The starting design was a 113-residue nanobody that sat against a BrnT family toxin from Polymorphobacter, using all three of its CDR loops and part of its framework. All structures and binding effects described here were predicted from computer models rather than measured.

Target sequence: MTNAAKHGIDFEEAQAIWSDQNRVETGGAFHGDEQRSRVIGQIAGKCWTAIITRRGERIRLISVRRARDDEARFYLG

Starting nanobody: QVQLQESGGGLVQAGGSLRLSCAASGNTRSIRIMGWYRQAPGKEREFVAAIYRSGSTNYADSVKGRFTISRDNAKNTVYLQMNSLKPEDTAVYYCASLAPLYWGQGTQVTVSS

Residues are numbered sequentially along each chain, not by an antibody scheme. In CDR1, Arg32 lay against the target's helical Glu12 and Glu13, forming a salt bridge with Glu12, while Ile33 touched Glu13. The target's loop residue Ala44 was surrounded by the binder's Phe47, Ala50, Tyr52 and Leu98, with Phe47 also reaching Gly45 and Tyr52 reaching Glu13. Asn58 in CDR2 hydrogen-bonded to the Ala44 backbone and rested against the target's Lys46. In CDR3, Ala99 met the target's Ala16, and Leu101 met Ser19.

## Mutant 1: L98M

Incorporating L98M was predicted to reduce affinity. Leu98 in CDR3 had rested against the target's Ala44, but the mutant could not be placed on the target with confidence. Methionine is similarly hydrophobic, though unbranched and more flexible, so shape may have mattered here.

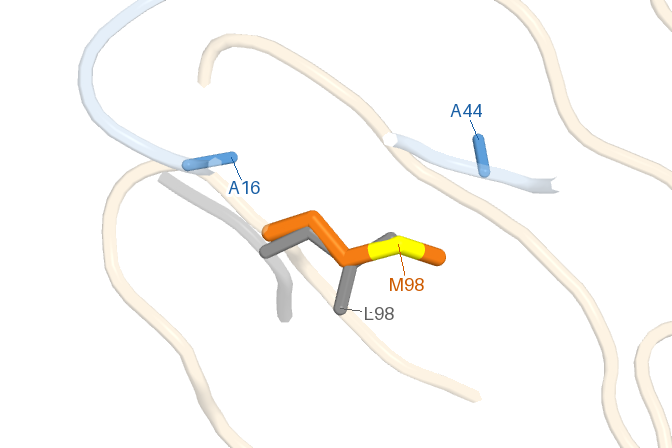
L98M near the target's Ala16 and Ala44, with the old side chain gray, the new one orange and target residues blue. Only one of the repeated predictions is pictured each time, with dashes for its possible hydrogen bonds; the text goes by what most predictions agree on, which may be fewer bonds.

## Mutant 2: R32D+Y52F

With R32D+Y52F, the binder was expected to grip the target less well, and no reliable binding geometry emerged. Aspartate put a negative charge where Arg32 had paired with the target's Glu12, while phenylalanine removed a hydroxyl from the ring touching Glu13 and Ala44. Repulsion was a plausible cause, although this mutant alone could not separate the replacements.

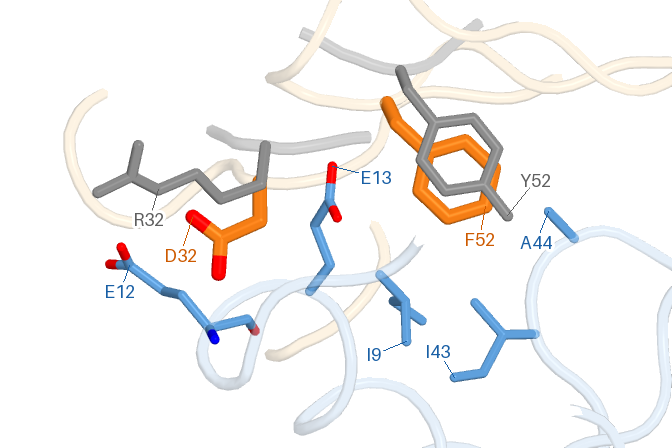
R32D+Y52F with the target's Ile9, Glu12, Glu13, Ile43 and Ala44.

## Mutant 3: L101G

Against the working design, still the starting sequence, L101G lost on predicted affinity. Glycine removed the side chain that had touched the target's Ser19 and may also have loosened CDR3. The mutant's placement was too uncertain to distinguish these effects.

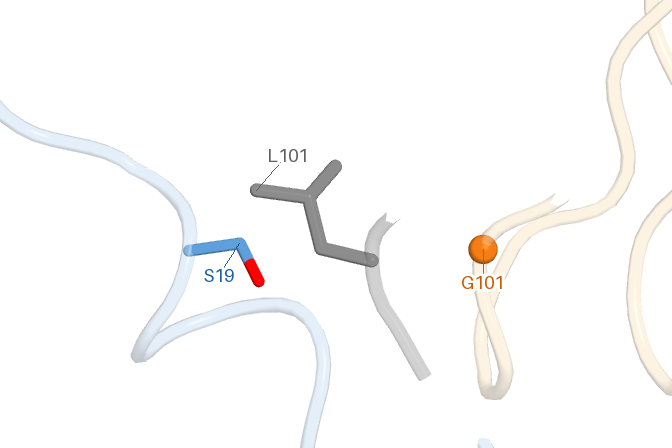
L101G beside the target's Ser19.

## Mutant 4: L98I

As a variant of the working design, L98I was modelled as a weaker binder, with no dependable position on the target. Isoleucine has leucine's volume but branches closer to the backbone. The result suggested that hydrophobic bulk alone was insufficient beside the target's Ala44.

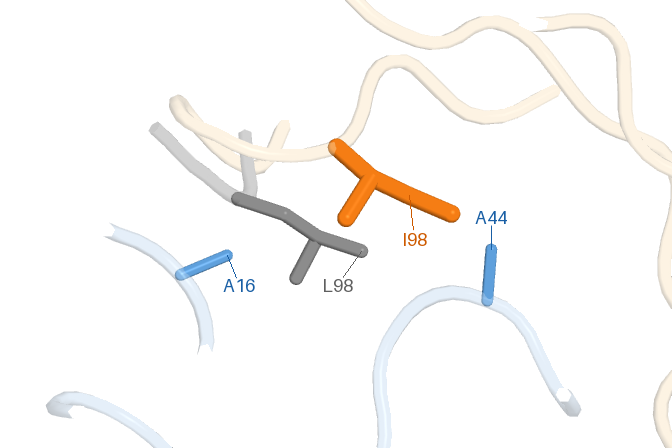
L98I with the target's Ala16 and Ala44.

## Mutant 5: I33R

Incorporating I33R lowered the predicted affinity. Ile33 had lain against the target's Glu13, which in principle could pair with arginine, but the model found no convincing arrangement. A long, charged side chain may have been hard to accommodate so near the nonpolar contacts around the target's Ala44.

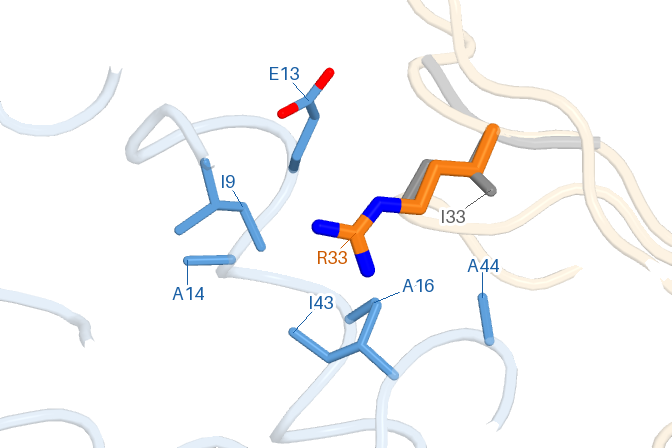
I33R laid onto the working design's pose, with target residues including Glu13, Ile43 and Ala44.

## Mutant 6: L98F+A99P

With L98F+A99P, the computed grip on the target weakened. These CDR3 positions had touched the target's Ala44 and Ala16, respectively, and their new contacts could not be established. Either the larger aromatic ring or proline's constraint on the backbone could have disturbed the fit.

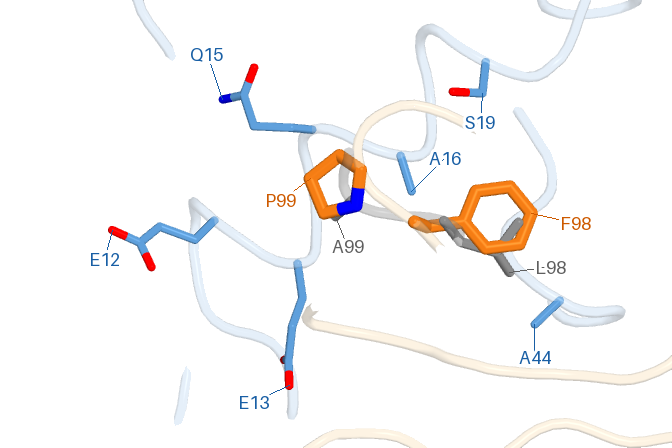
L98F+A99P with target residues including Glu13, Ala16 and Ala44.

## Mutant 7: L98F

Against the working design, L98F alone also lost on predicted affinity and left the binding geometry unresolved. Phenylalanine was therefore enough to cause a loss without the proline, perhaps because its flat ring could not reproduce leucine's fit against the target's Ala44.

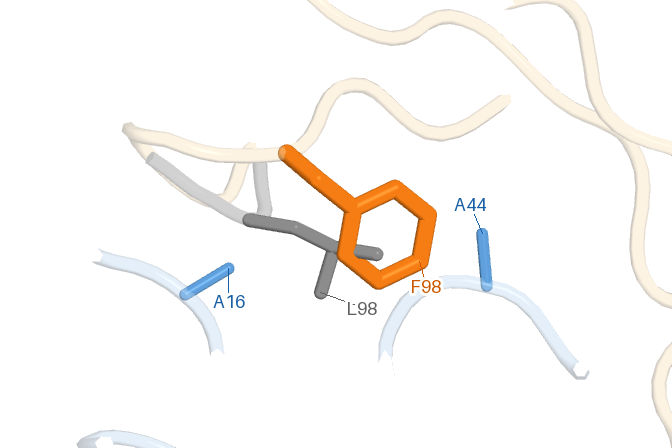
L98F near the target's Ala16 and Ala44.

## Mutant 8: A99G

The A99G variant was predicted to be a weaker binder than the working design, and its position was uncertain. Glycine removed the methyl group from a residue that had met the target's Ala16. Even so small a group can fill a gap and restrain a loop.

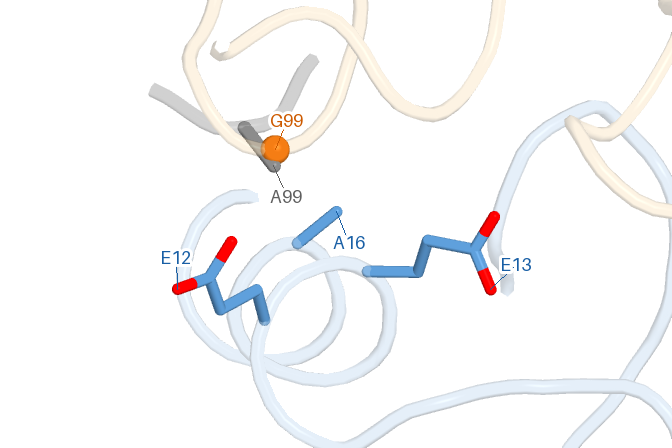
A99G with the target's Glu12, Glu13 and Ala16.

## Mutant 9: I33K+A50L

Incorporating I33K+A50L was expected to reduce affinity, and the complex could not be modelled confidently. Lysine introduced a positive charge at the contact with the target's Glu13, as arginine had, while leucine enlarged a CDR2 residue already touching Ala44. Burial of the charge or crowding could each have been responsible.

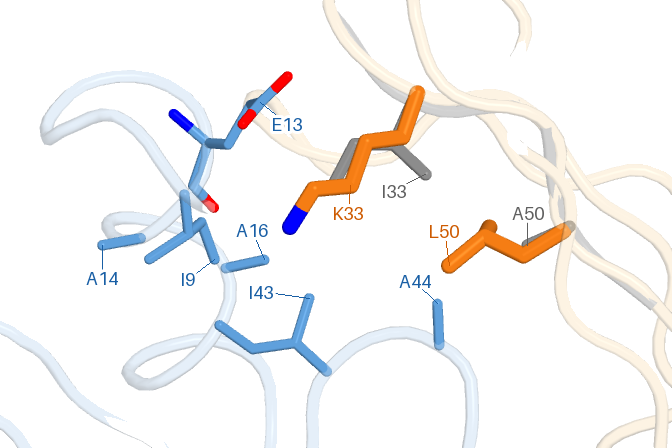
I33K+A50L laid onto the working design's pose, with target residues including Glu13, Ile43 and Ala44.

## Mutant 10: A99T

With A99T, the binder was predicted to hold the target less firmly, again without a trustworthy placement. Threonine added a branch and a hydroxyl at the contact with the target's Ala16. Taken with the glycine result, this suggested a snug site suited to alanine.

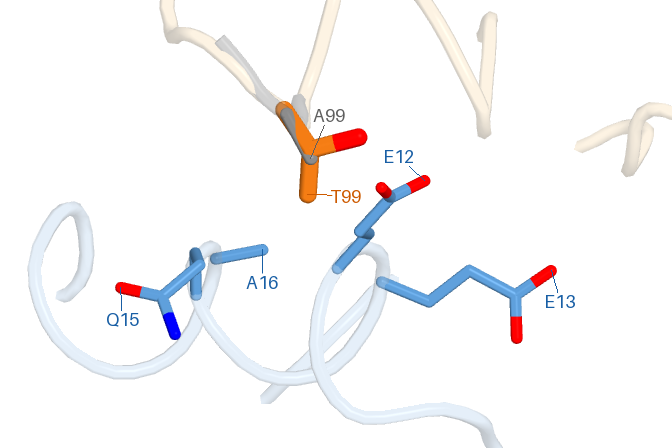
A99T laid onto the working design's pose, beside the target's Glu12, Glu13, Gln15 and Ala16.

## Mutant 11: Y52F

Against the working design, Y52F won on predicted affinity and was carried forward. Phe52 in CDR2 touched the target's Glu13 and Ala44 just as tyrosine had, so the contacts did not explain the gain. One possibility was that the hydroxyl had been shielded from water without a good hydrogen-bond partner. The result also implicated R32D in the earlier loss with R32D+Y52F.

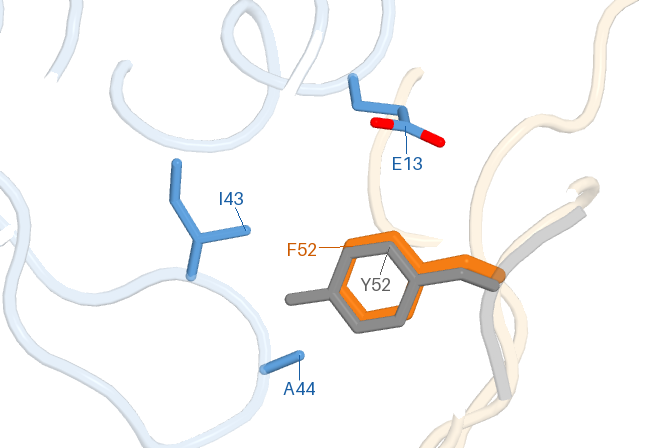
Y52F with the target's Glu13, Ile43 and Ala44.

## Mutant 12: I33V

As a variant of the new working design, I33V was computed to be a weaker binder, and its contacts could not be assigned reliably. Valine is one carbon smaller than isoleucine and may have been too short to lie well against the target's Glu13.

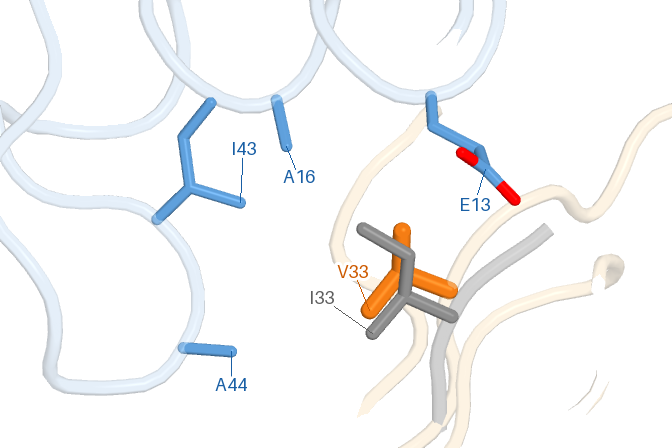
I33V with the target's Glu13, Ala16, Ile43 and Ala44.

## Mutant 13: I33L+R53F

Incorporating I33L+R53F raised the predicted affinity, and this mutant became the working design. Leu33 kept the contact with the target's Glu13 and also reached Ala44. In CDR2, Arg53 had only grazed Glu13, whereas Phe53 hydrogen-bonded to it through the binder's backbone, an interaction that needs no aromatic ring.

Elsewhere, Arg32 gained a salt bridge with the target's Asp10 and Ala99 gained contact with Glu13, while a backbone hydrogen bond from Leu98 to the target's Ser19 disappeared. The interface seemed to have resettled, and neither replacement could be credited alone.

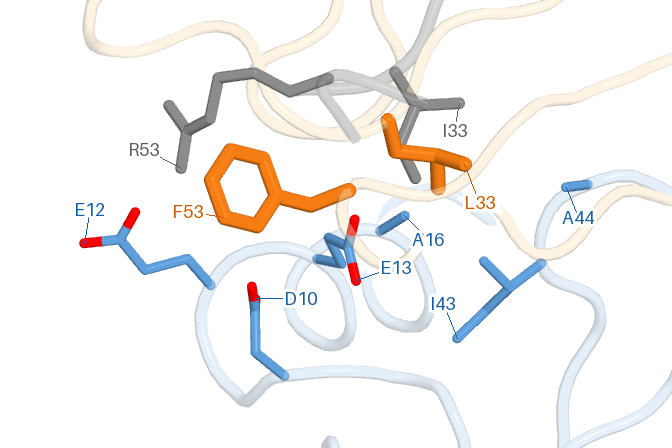
I33L+R53F with target residues including Asp10, Glu13 and Ala44.

## Mutant 14: L33F+F52T

With L33F+F52T, the modelled grip was far worse, and no credible placement remained. Leu33 had spanned the target's Glu13 and Ala44, and Phe52 by now touched Ile9 and Trp48 as well as both of those. Small, polar threonine probably could not cover that largely hydrophobic surface, and phenylalanine may have crowded position 33, but the effects were not separated.

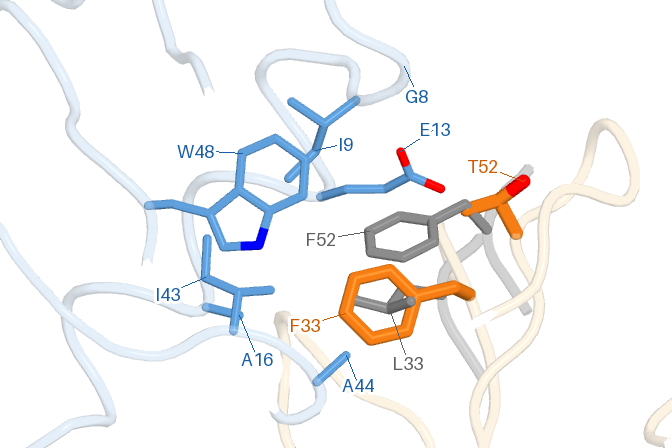
L33F+F52T laid onto the working design's pose, with target residues including Ile9, Glu13, Ala44 and Trp48.

## Mutant 15: L98H

Against the working design, L98H lost heavily on predicted affinity and could not be positioned with confidence. Histidine substituted a polar ring at the contact with the target's Ala44. Since nonpolar replacements had also fared worse, leucine's particular shape seemed the likeliest requirement.

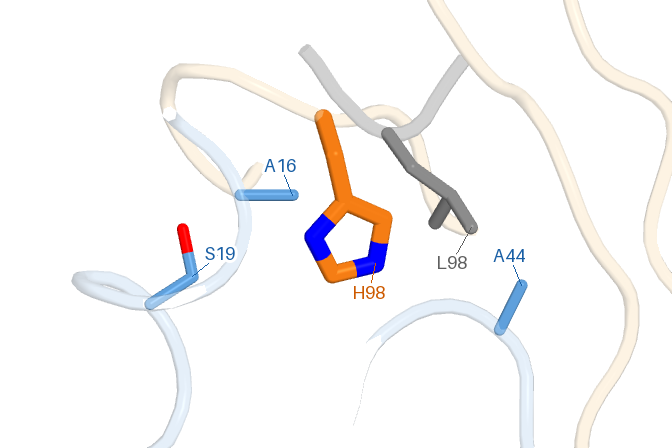
L98H with the target's Ala16, Ser19 and Ala44.

## Mutant 16: S56L

The S56L variant was predicted to be a stronger binder and replaced the working design. Ser56 in CDR2 had made no consistent contact, whereas leucine reached the target's Gly8 and Trp48. The binder's Ser54 also came to rest against Gly8 and hydrogen-bonded to its backbone. Covering part of the tryptophan with a nonpolar side chain plausibly extended the hydrophobic contact already made by Phe52.

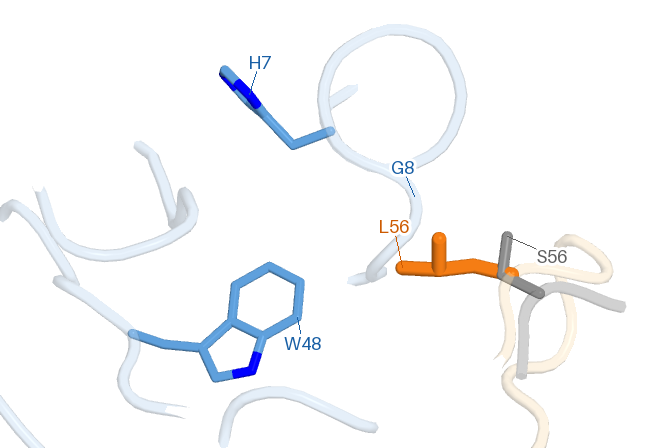
S56L with the target's His7, Gly8 and Trp48.

## Mutant 17: A99G

Incorporating A99G into this later working design sharply reduced the predicted affinity. Ala99 had touched both Glu13 and Ala16 on the target, while glycine maintained no contact. This supported the inference that the methyl group filled a useful space against the helix.

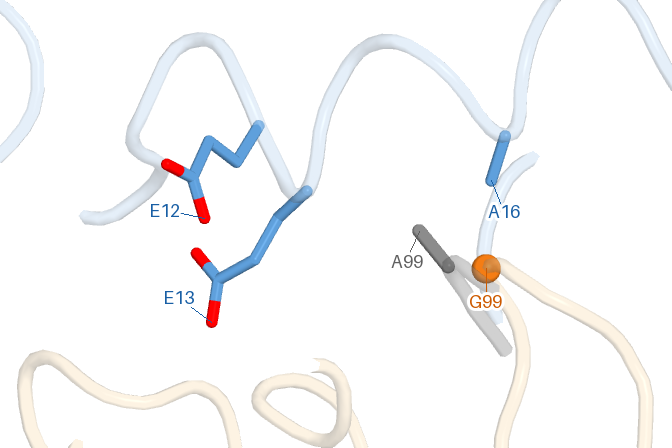
A99G beside the target's Glu12, Glu13 and Ala16.

## Mutant 18: N58T

With N58T, the binder was expected to grip the target better, and the replacement was kept. Like asparagine, threonine hydrogen-bonded to the backbone of the target's Ala44 and lay against Lys46. The new contacts appeared nearby, where Phe52 reached the target's Ile43 and the backbone of the binder's Tyr59 hydrogen-bonded to Lys46. The shorter side chain may have let CDR2 settle closer.

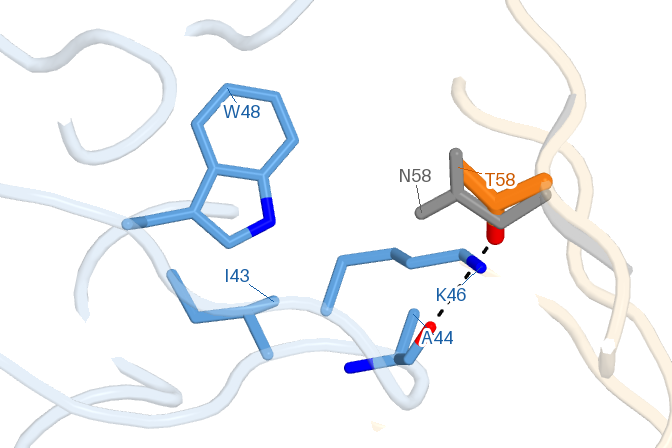
N58T with the target's Ile43, Ala44, Lys46 and Trp48.

## The resulting design

The best design overall carried I33L+Y52F+R53F+S56L+N58T. It was predicted to bind far better than the starting nanobody, and its interface was modelled with confidence.

Final nanobody: QVQLQESGGGLVQAGGSLRLSCAASGNTRSIRLMGWYRQAPGKEREFVAAIFFSGLTTYADSVKGRFTISRDNAKNTVYLQMNSLKPEDTAVYYCASLAPLYWGQGTQVTVSS

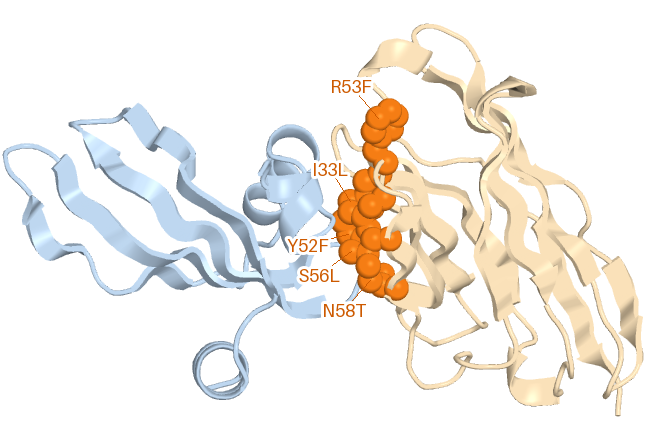
The whole final complex, with the target pale blue, the binder pale orange and side chains that differ from the start as orange spheres.

On this target, the predictions favored closely fitted nonpolar side chains around the Ala44 loop and the adjoining surface. Phe52 covered the target's Ile9, Glu13, Ile43, Ala44 and Trp48, and Leu56 extended that coverage to Gly8. Leu33, adopted together with Phe53, joined Phe47 and Leu98 against Ala44, while Ala99 fitted against the helix. Around this core, the models favored a positive charge at binder position 32, near the target's Asp10, Glu12 and Glu13, and a compact hydrogen-bonding residue at 58, supported by hydrogen bonds from positions 53, 54 and 59. The binder's Lys64 remained near the like-charged target Lys46, a possible liability that went untested.

The predictions argued against an acidic residue at 32, a charged or shortened side chain at 33, and glycine or threonine at 99. They also disfavored glycine at 101 in the starting design, the combination of a ring at 33 with a small polar residue at 52, and every replacement tried for Leu98.